Minibinder changes against a TNase-like domain-containing protein from Gemmataceae

The target is the TNase-like domain-containing protein from Gemmataceae, and the binder is a 79-residue minibinder.

Target sequence: MIPLLYVFALCTAIDGDTLRCGDERVRLARIDSVERGQPGFQEAKDAMRLMIEGKEVRCYVRKREKYGRLLGECGTAETPSLSDAMLDRGLAEPYRGKP
Starting binder sequence: NEEIYEFVKRKAREFIRKLDEYGPEDDEERPKVHDFRKKYLEELVEEVRNMGYEISDEEVFDMFLSLLDKAFDELEAQN

In silico complex, binder last:
């Protein structure tokens, strides 16, 4: 499957690995961030928000999951890979599933 | 607020069970699922607002979506 490009004008962070852009949710497939309710959750969410708020976000979407969430990778002009930025900051780990 | 968290968590799990009636990933079903989720969320925000706690509609919205994703993972792991 060839990934589809979505370009979003306004996004916010639901958490450190999931964006809300209009009526869509986009999960960053390569990373796992801190779960809601655990130490570090807000720091990860805030870091994502600061990278994307007020900016055009480009997402290459691999698929739409059963319940409507888009699965892919996103970036902005200032931060070409949001996943790499989160990994470099130690605010996420490579995707390996959650316990 | 633990009461709101547990309420929204229950609503997210309920949403997933109702959503199974729509089927996944179908272009025909996707618009129906979007409309259903939007209406469900609007009602949820109103229900939480009626509880009288100090919490913004935006935080309720974010909480629901985050807990929805967690509930998806839990239900799929059991099946």
């Amino acid at each position: 499957m060839i990934p589809l490009l979505y370009v979003f004008a306004l996004c916010t962070a639901i958490d450190g690995d999931t964006l809300r852009c209009g009526d869509e949710r986009v999960r960053l497939a390569r990373i796992d961030s801190v779960e809601r309710g655990q130490p570090g959750f807000q720091e990860a969410k805030d870091a994502m928000r600061l990278m994307i708020e007020g900016k055009e976000v480009r997402c290459y979407v691999r698929k739409r999951e059963k319940y409507g969430r888009l699965l892919g990778e996103c970036g902005t002009a200032e931060t070409p890979s949001l996943s790499d930025a989160m990994l470099d900051r130690g605010l996420a780990e490579p995707y390996r599933g959650k316990p | 607020n633990e009461e709101i968290y547990e309420f929204v968590k229950r609503k997210a799990r309920e949403f997933i069970r109702k959503l199974d009636e729509y089927g996944p990933e179908d272009d025909e079903e996707r618009p129906k699922v979007h409309d259903f989720r939007k209406k469900y969320l609007e009602e949820l925000v109103e229900e939480v607002r009626n509880m009288g706690y100090e919490i913004s509609d935006e935080e309720v919205f974010d909480m629901f979506l985050s807990l929805l994703d967690k509930a998806f993972d839990e239900l799929e792991a059991q099946n």

The structures are models, and every verdict on binding here is a prediction computed from the modelled interface, not a measurement.

1. What happens when the binder's aspartate 69, in its third helix, goes from aspartate 69 to glutamine? The predicted effect is negative, so the reference remains the starting design. There, Asp69 forms a salt bridge with the target's Arg25 and lies against the target's Arg69. With Gln69 the model offers no trustworthy placement, so no new contacts can be read. A likely reason is charge: glutamine is polar but neutral, and cannot pair with an arginine as aspartate does.

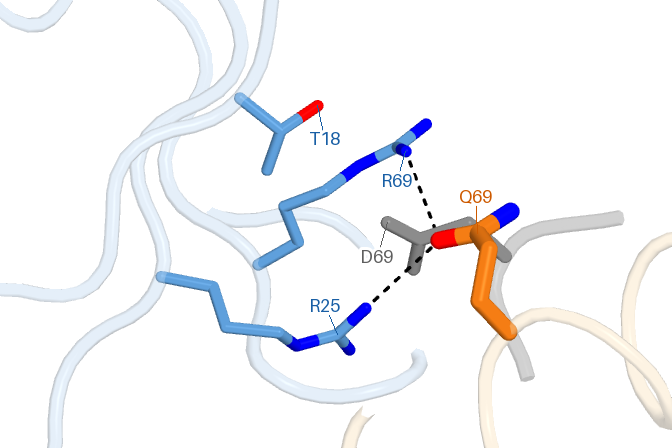
Aspartate 69 to glutamine, with the old side chain gray, the new one orange and the target's Thr18, Arg25 and Arg69 blue. Throughout, dashed lines are the polar contacts of just the one model drawn; the description keeps to bonds found in a majority of the models.

2. Does it help to change histidine 34 to asparagine in the binder's second helix and leucine 65 to glutamate in its third? The pair is expected to help, and this variant becomes the reference. Leu65 rests on the target's Ile14, Arg20 and Arg25; Glu65 instead makes a salt bridge with Arg25. Position 34 has little contact with the target either way. There is a price, as the binder's Asp62 and Asp69 lose salt bridges to Arg20 and Arg25. An acid probably suits this arginine-rich patch better than a greasy side chain, though the two changes are not tested apart.

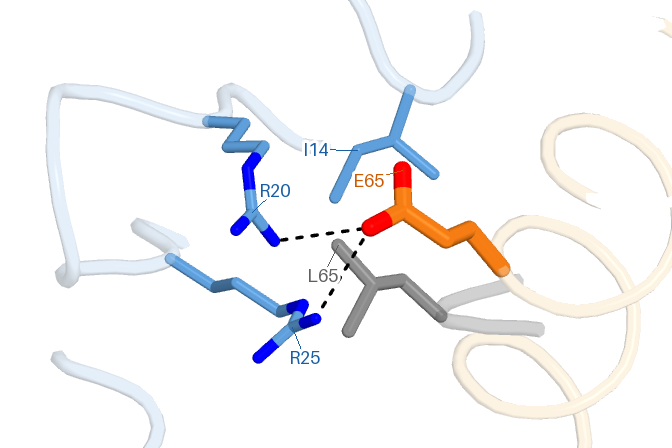
Leucine 65 to glutamate, beside the target's Ile14, Arg20 and Arg25.

3. What if three binder positions change together: glutamate 25 to proline in a loop, and aspartate 69 to threonine and aspartate 73 to serine in the third helix? The predicted effect is strongly negative, and the reference stays. In it, Glu25 shares a backbone-to-backbone hydrogen bond with the target's Lys66, Asp69 bonds with Thr18 and Arg69, and Asp73 forms salt bridges with Arg27 and Arg69. None of the three replacements is placed reliably. Losing two negative charges near the target's arginines may be part of the cost, but the trio cannot be untangled.

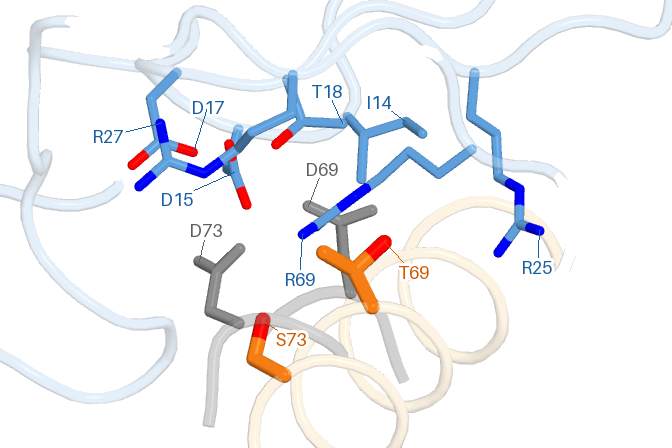
Aspartate 69 to threonine and aspartate 73 to serine, with the target's Ile14, Asp15, Asp17, Thr18, Arg25, Arg27 and Arg69.

4. And aspartate 69 to serine, made alone? This change is expected to help, and the variant becomes the reference. In the previous reference, the binder's Asp69 has a salt bridge with the target's Arg69 but also sits near two target acids, Asp15 and Asp17. Ser69 gives up the salt bridge, keeps a hydrogen bond to Thr18 and a backbone one to Arg69, and adds one to Asp15. Relief from like charges is a plausible reason. Glutamine is neutral too, but it is larger, and it was tried when Asp69 was paired with Arg25.

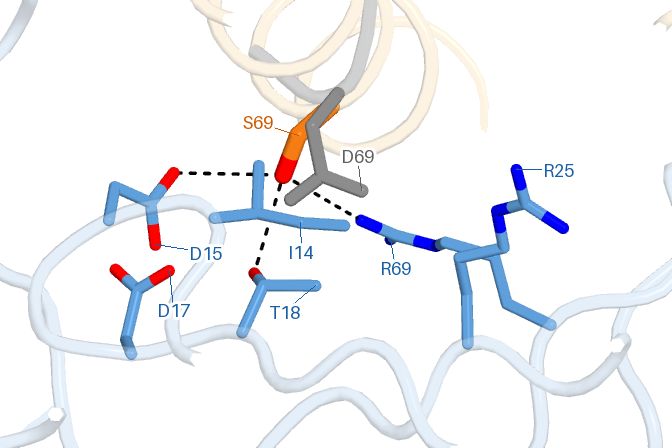
Aspartate 69 to serine, with the target's Ile14, Asp15, Asp17, Thr18, Arg25 and Arg69.

5. How does the binder respond to tyrosine 5 to leucine in its first helix, with phenylalanine 72 to glutamate and leucine 75 to alanine in its third? The predicted effect is positive, and the reference moves to this variant. Phe72 lies on the target's Tyr67 and Arg69. Glu72 keeps both contacts and adds salt bridges with Arg25 and Arg69. Leu5 now rests on the target's Arg36, and Ala75 still touches Tyr67. The new charge pairing at 72 is the most visible gain, yet the model does not isolate it from the other two changes.

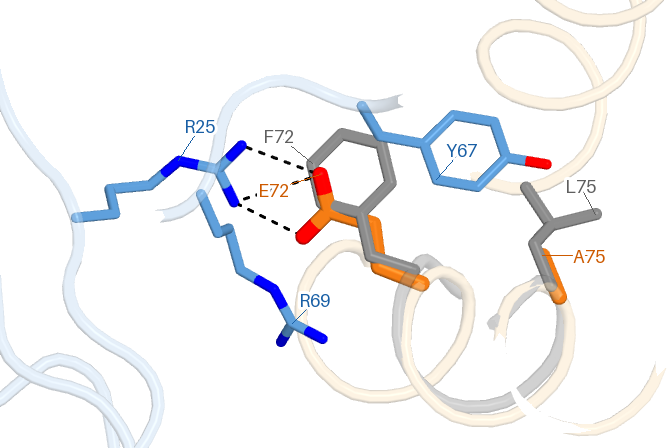
Phenylalanine 72 to glutamate and leucine 75 to alanine, near the target's Arg25, Tyr67 and Arg69.

6. What do isoleucine 16 to valine in the first helix, glutamate 76 to leucine in the third and asparagine 79 to glutamine near the binder's end do together? They are expected to help, and are carried forward in the new reference. The binder's Glu76 lies close to the target's Glu65, a like charge, while also hydrogen-bonding to the backbone of Lys66. Leu76 drops that bond but still covers Glu65 and Tyr67. Gln79 gains hydrogen bonds to Lys66 and Tyr67, and Val16 keeps its predecessor's hold on Tyr67. Removing the repulsion at 76 may contribute, but credit belongs to the set.

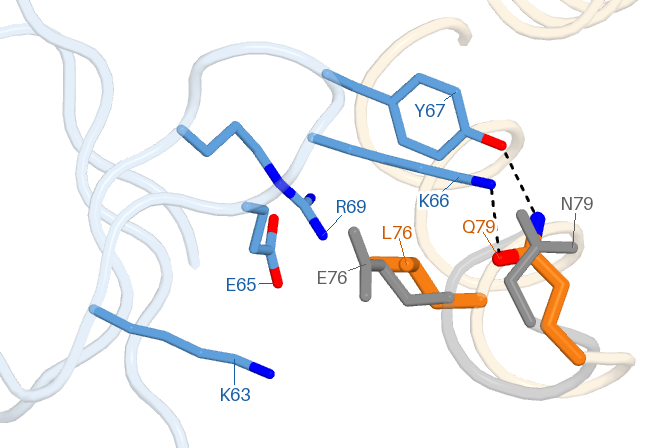
Glutamate 76 to leucine and asparagine 79 to glutamine, with the target's Lys63, Glu65, Lys66, Tyr67 and Arg69.

7. Is lysine 38 in the binder's second helix replaceable, going from lysine 38 to phenylalanine? The predicted effect is neutral, and the reference is kept. Lys38 makes a salt bridge with the target's Asp23, while Phe38 has no lasting contact with the target. The binder's Gln79 also loses its hydrogen bond to Lys66. These losses would suggest a penalty, and the contacts do not show why none appears; perhaps the salt bridge contributes little.

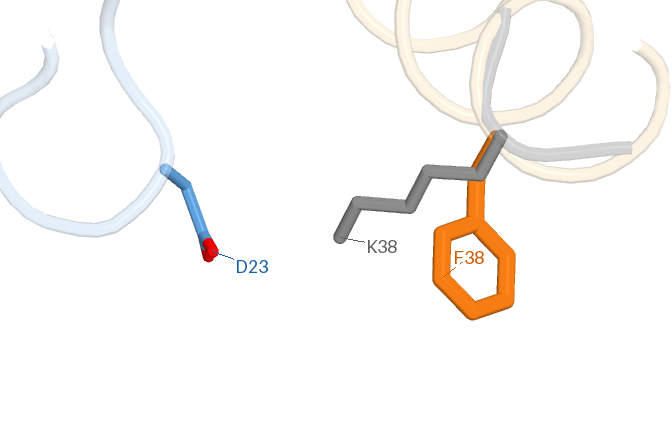
Lysine 38 to phenylalanine, beside the target's Asp23.

8. What follows from three changes in the third helix: methionine 63 to glutamate, leucine 67 to glycine and glutamate 72 to methionine? They are expected to hurt badly, and the reference holds. Glu63 gains a salt bridge with the target's Arg36, where Met63 only lies against it. Gly67 loses Leu67's contact with Glu35. Met72 still touches Tyr67 and Arg69 but gives up the salt bridges with Arg25 and Arg69. That lost charge pairing probably matters, although the three effects are not separated.

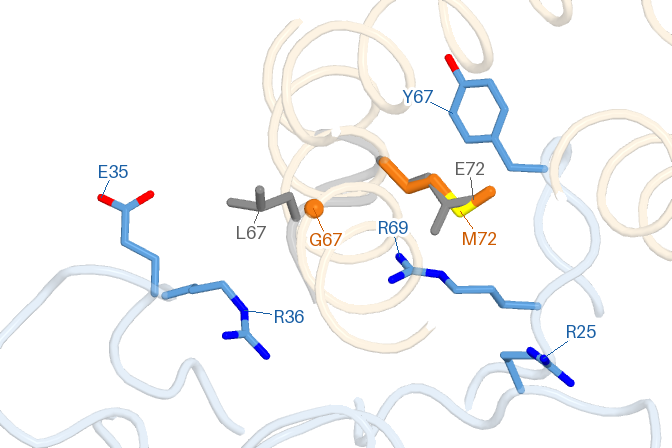
Glutamate 72 to methionine and leucine 67 to glycine, with the target's Arg25, Glu35, Arg36, Tyr67 and Arg69.

9. Can asparagine 34 to leucine in the second helix work alongside serine 69 to asparagine and glutamate 72 to asparagine in the third? The predicted effect is strongly negative, so nothing is carried forward. Leu34 touches the target's Asp23, whose backbone Asn34 had hydrogen-bonded. Asn69 swaps its bonds to Thr18 and Arg69 for one to Arg25. Asn72 keeps contact with Tyr67 and Arg69 and hydrogen-bonds to Arg25, but has no charge to form salt bridges. That may weaken the arginine patch; the whole binder also shifts, which blurs any single cause.

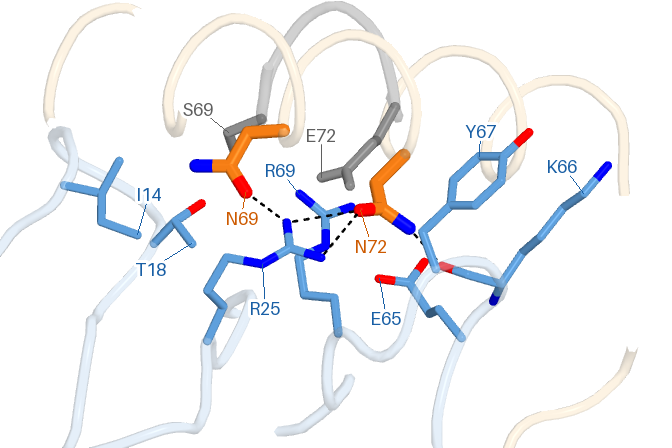
Glutamate 72 to asparagine and serine 69 to asparagine, with the target's Ile14, Thr18, Arg25, Glu65, Lys66, Tyr67 and Arg69.

10. Does it matter if leucine 19 to valine in the first helix is joined by arginine 37 to phenylalanine in the second? The prediction barely moves, and the reference is unchanged. Val19 still lies on the target's Tyr67, as Leu19 does. Arg37 leans on the target's Arg25, a like charge, and Phe37 makes no steady contact. Trading one greasy side chain for another while losing an awkward pairing of positive charges plausibly leaves little net effect.

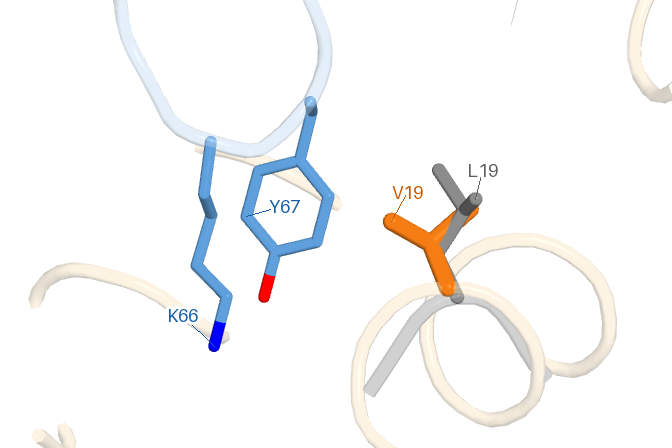
Leucine 19 to valine, with the target's Lys66 and Tyr67.

11. What if charges are rearranged by lysine 9 to arginine in the first helix, arginine 30 to glutamate in a loop and glutamate 74 to lysine in the third helix? No real difference is expected, and the reference stays. Arg9 keeps the salt bridge with the target's Glu35 and adds a hydrogen bond to the backbone of Arg36. Arg30 pairs with Glu24 but sits near Arg64; Glu30 pairs with Arg64 instead. Lys74 forms a salt bridge with Glu35, which Glu74 faces as a like charge. The new pairs look favorable, and the contacts do not explain why they bring no gain.

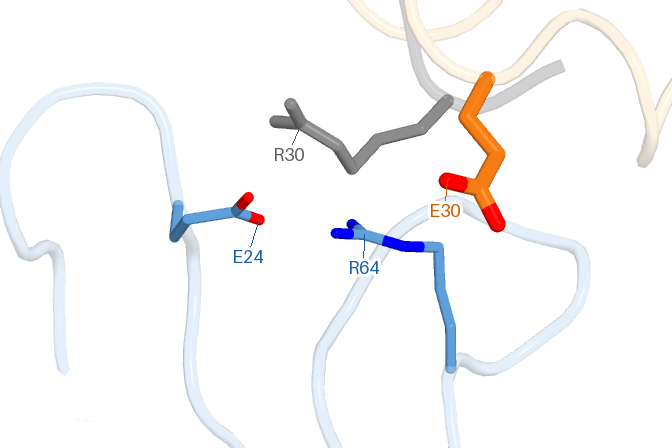
Arginine 30 to glutamate, between the target's Glu24 and Arg64.

12. How do valine 16 to alanine in the first helix and serine 69 to histidine in the third fare? They are expected to hurt badly, and the reference is retained. Val16 covers the target's Tyr67, and Ser69 hydrogen-bonds with Thr18 and Arg69. Neither new residue has a dependable modelled position. Histidine is much bulkier than serine and may not fit the same space, but alanine's smaller surface could also contribute.

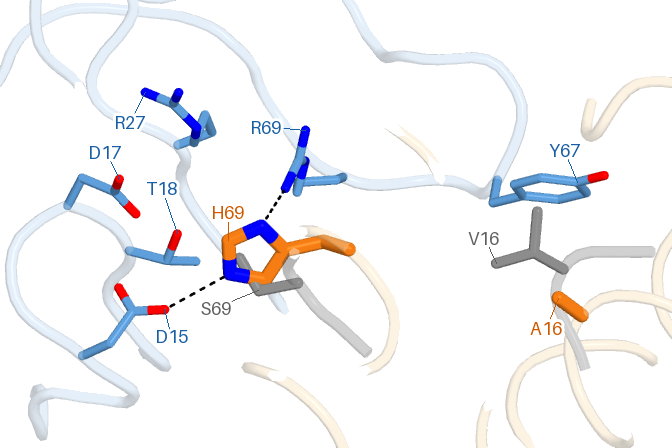
Serine 69 to histidine and valine 16 to alanine, with the target's Asp15, Asp17, Thr18, Arg27, Tyr67 and Arg69.

13. Would lysine 9 to leucine in the first helix, with leucine 67 to isoleucine and serine 69 to glutamate in the third, do better? The predicted effect is strongly negative, and the reference does not change. Leu9 loses the salt bridge with the target's Glu35, and Ile67 loses contact with that same residue. Glu69 gains salt bridges with Arg25 and Arg69 but comes close to Asp15, and the binder shifts. Repulsion between those two acids is one possible cost, in company with two other changes.

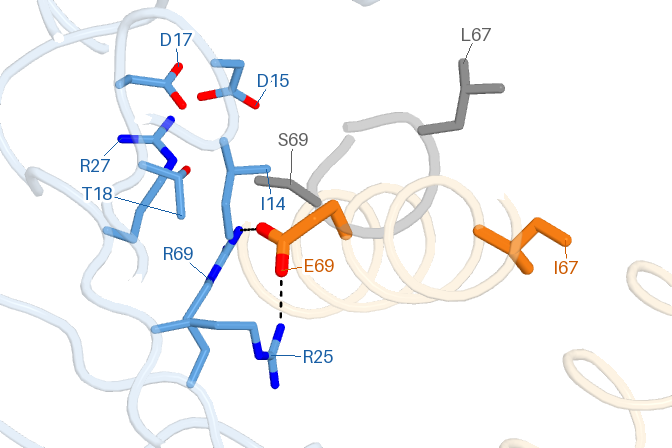
Serine 69 to glutamate and leucine 67 to isoleucine, with the target's Ile14, Asp15, Asp17, Thr18, Arg25, Arg27 and Arg69.

14. What becomes of the binder with glutamate 25 to leucine in a loop, and methionine 63 to glutamine and leucine 76 to glutamate in the third helix? It is expected to suffer a large loss, leaving the reference in place. Leu25 adds almost nothing, and Gln63 has only a faint touch on the target's Arg36. Glu76 pairs with Lys63 but again faces the target's Glu65 and no longer covers Tyr67. A renewed clash of like charges may contribute; the binder also shifts, and the three changes are not tested apart.

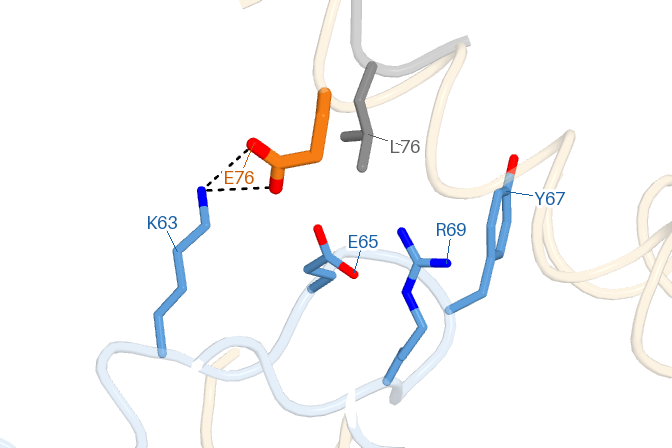
Leucine 76 to glutamate, with the target's Lys63, Glu65, Tyr67 and Arg69.

15. What do valine 33 to proline and aspartate 35 to glycine do, both in the second helix? The predicted effect is positive, and this variant becomes the reference. Val33 lies on the target's Tyr67; Pro33 does the same and also reaches Gly68. Neither Asp35 nor Gly35 has a steady contact with the target. The slightly wider nonpolar contact at 33 may help, but the share owed to glycine is unknown.

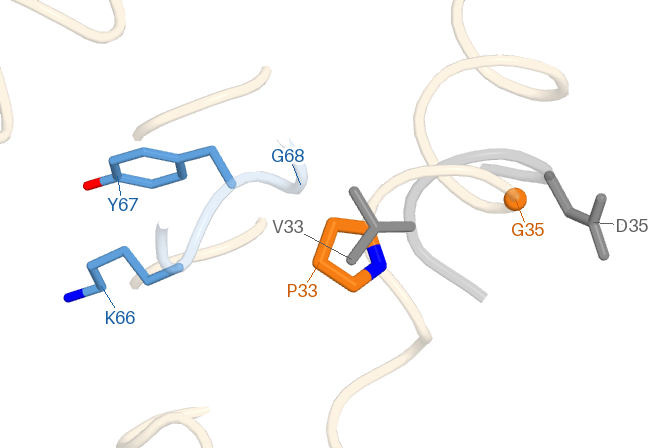
Valine 33 to proline and aspartate 35 to glycine, with the target's Lys66, Tyr67 and Gly68.

16. Can arginine 30 to tyrosine in a loop, valine 45 to isoleucine in the second helix and serine 66 to glutamate in the third add to this? They are expected to hurt badly, and the reference stands. Glu66 gains salt bridges with the target's Arg36 and Lys45, where Ser66 hydrogen-bonds to Arg36. Tyr30 loses Arg30's hydrogen bond to the backbone of Lys66, and position 45 has no steady contact either way. The gains at 66 make the size of the loss surprising, and the contacts do not account for it.

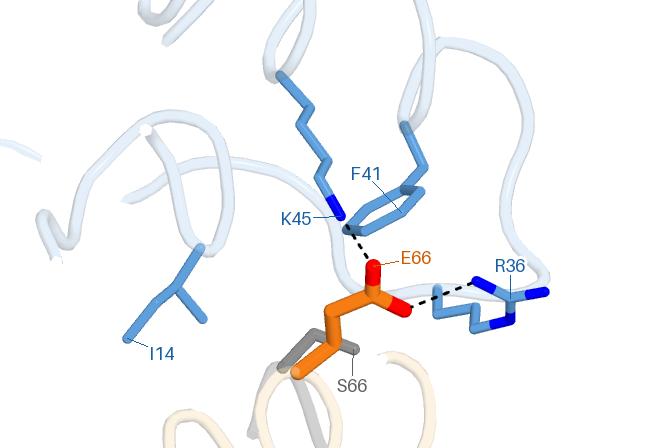
Serine 66 to glutamate, with the target's Ile14, Arg36, Phe41 and Lys45.

The best design overall is the variant with proline 33 and glycine 35, predicted to be far better than the starting design.

Final binder sequence: NEEILEFVKRKAREFVRKLDEYGPEDDEERPKPNGFRKKYLEELVEEVRNMGYEISDEEVFDMFESLLSKAEDEALAQQ

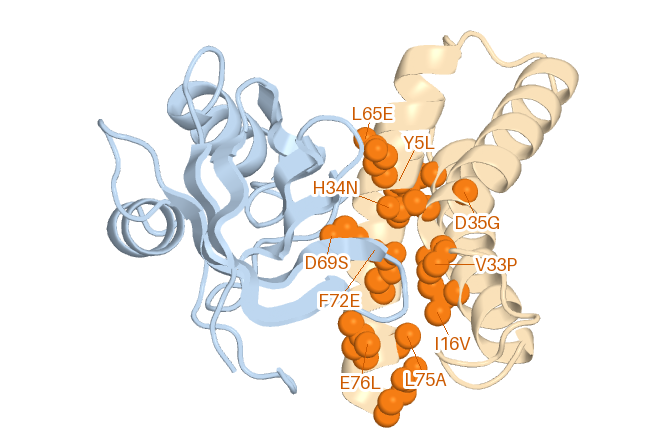
The whole final complex, with the target pale blue, the binder pale orange and the side chains that differ from the start shown as orange spheres.

What does this target want from a binder? The predictions favor a third helix that brings acids to the target's arginines. Glu65 pairs with Arg20, Glu72 with Arg25 and Arg69, and Asp73 with Arg27 and Arg69. At 72, both neutral replacements appear in variants predicted to be far worse, though never alone.

Position 69 favors a small polar residue. Serine's benefit over aspartate is isolated, as is glutamine's harm in the starting design; threonine, asparagine, histidine and glutamate all appear only in losing combinations. Acids here risk crowding Asp15 and Asp17.

Around the target's Tyr67, nonpolar side chains fit: Val16, Leu19, Pro33, Ala75 and Leu76. Valine also seems acceptable at 19. At 76, leucine is favored over glutamate, which faces the target's Glu65, but both comparisons include other changes.

Lys38 appears replaceable, and charge changes at 9, 30 and 74 are tolerated together. Keeping Glu25, Met63, Ser66 and Leu67 is the cautious choice, since their replacements occur only in losing groups. A new salt bridge alone is no promise of a better prediction.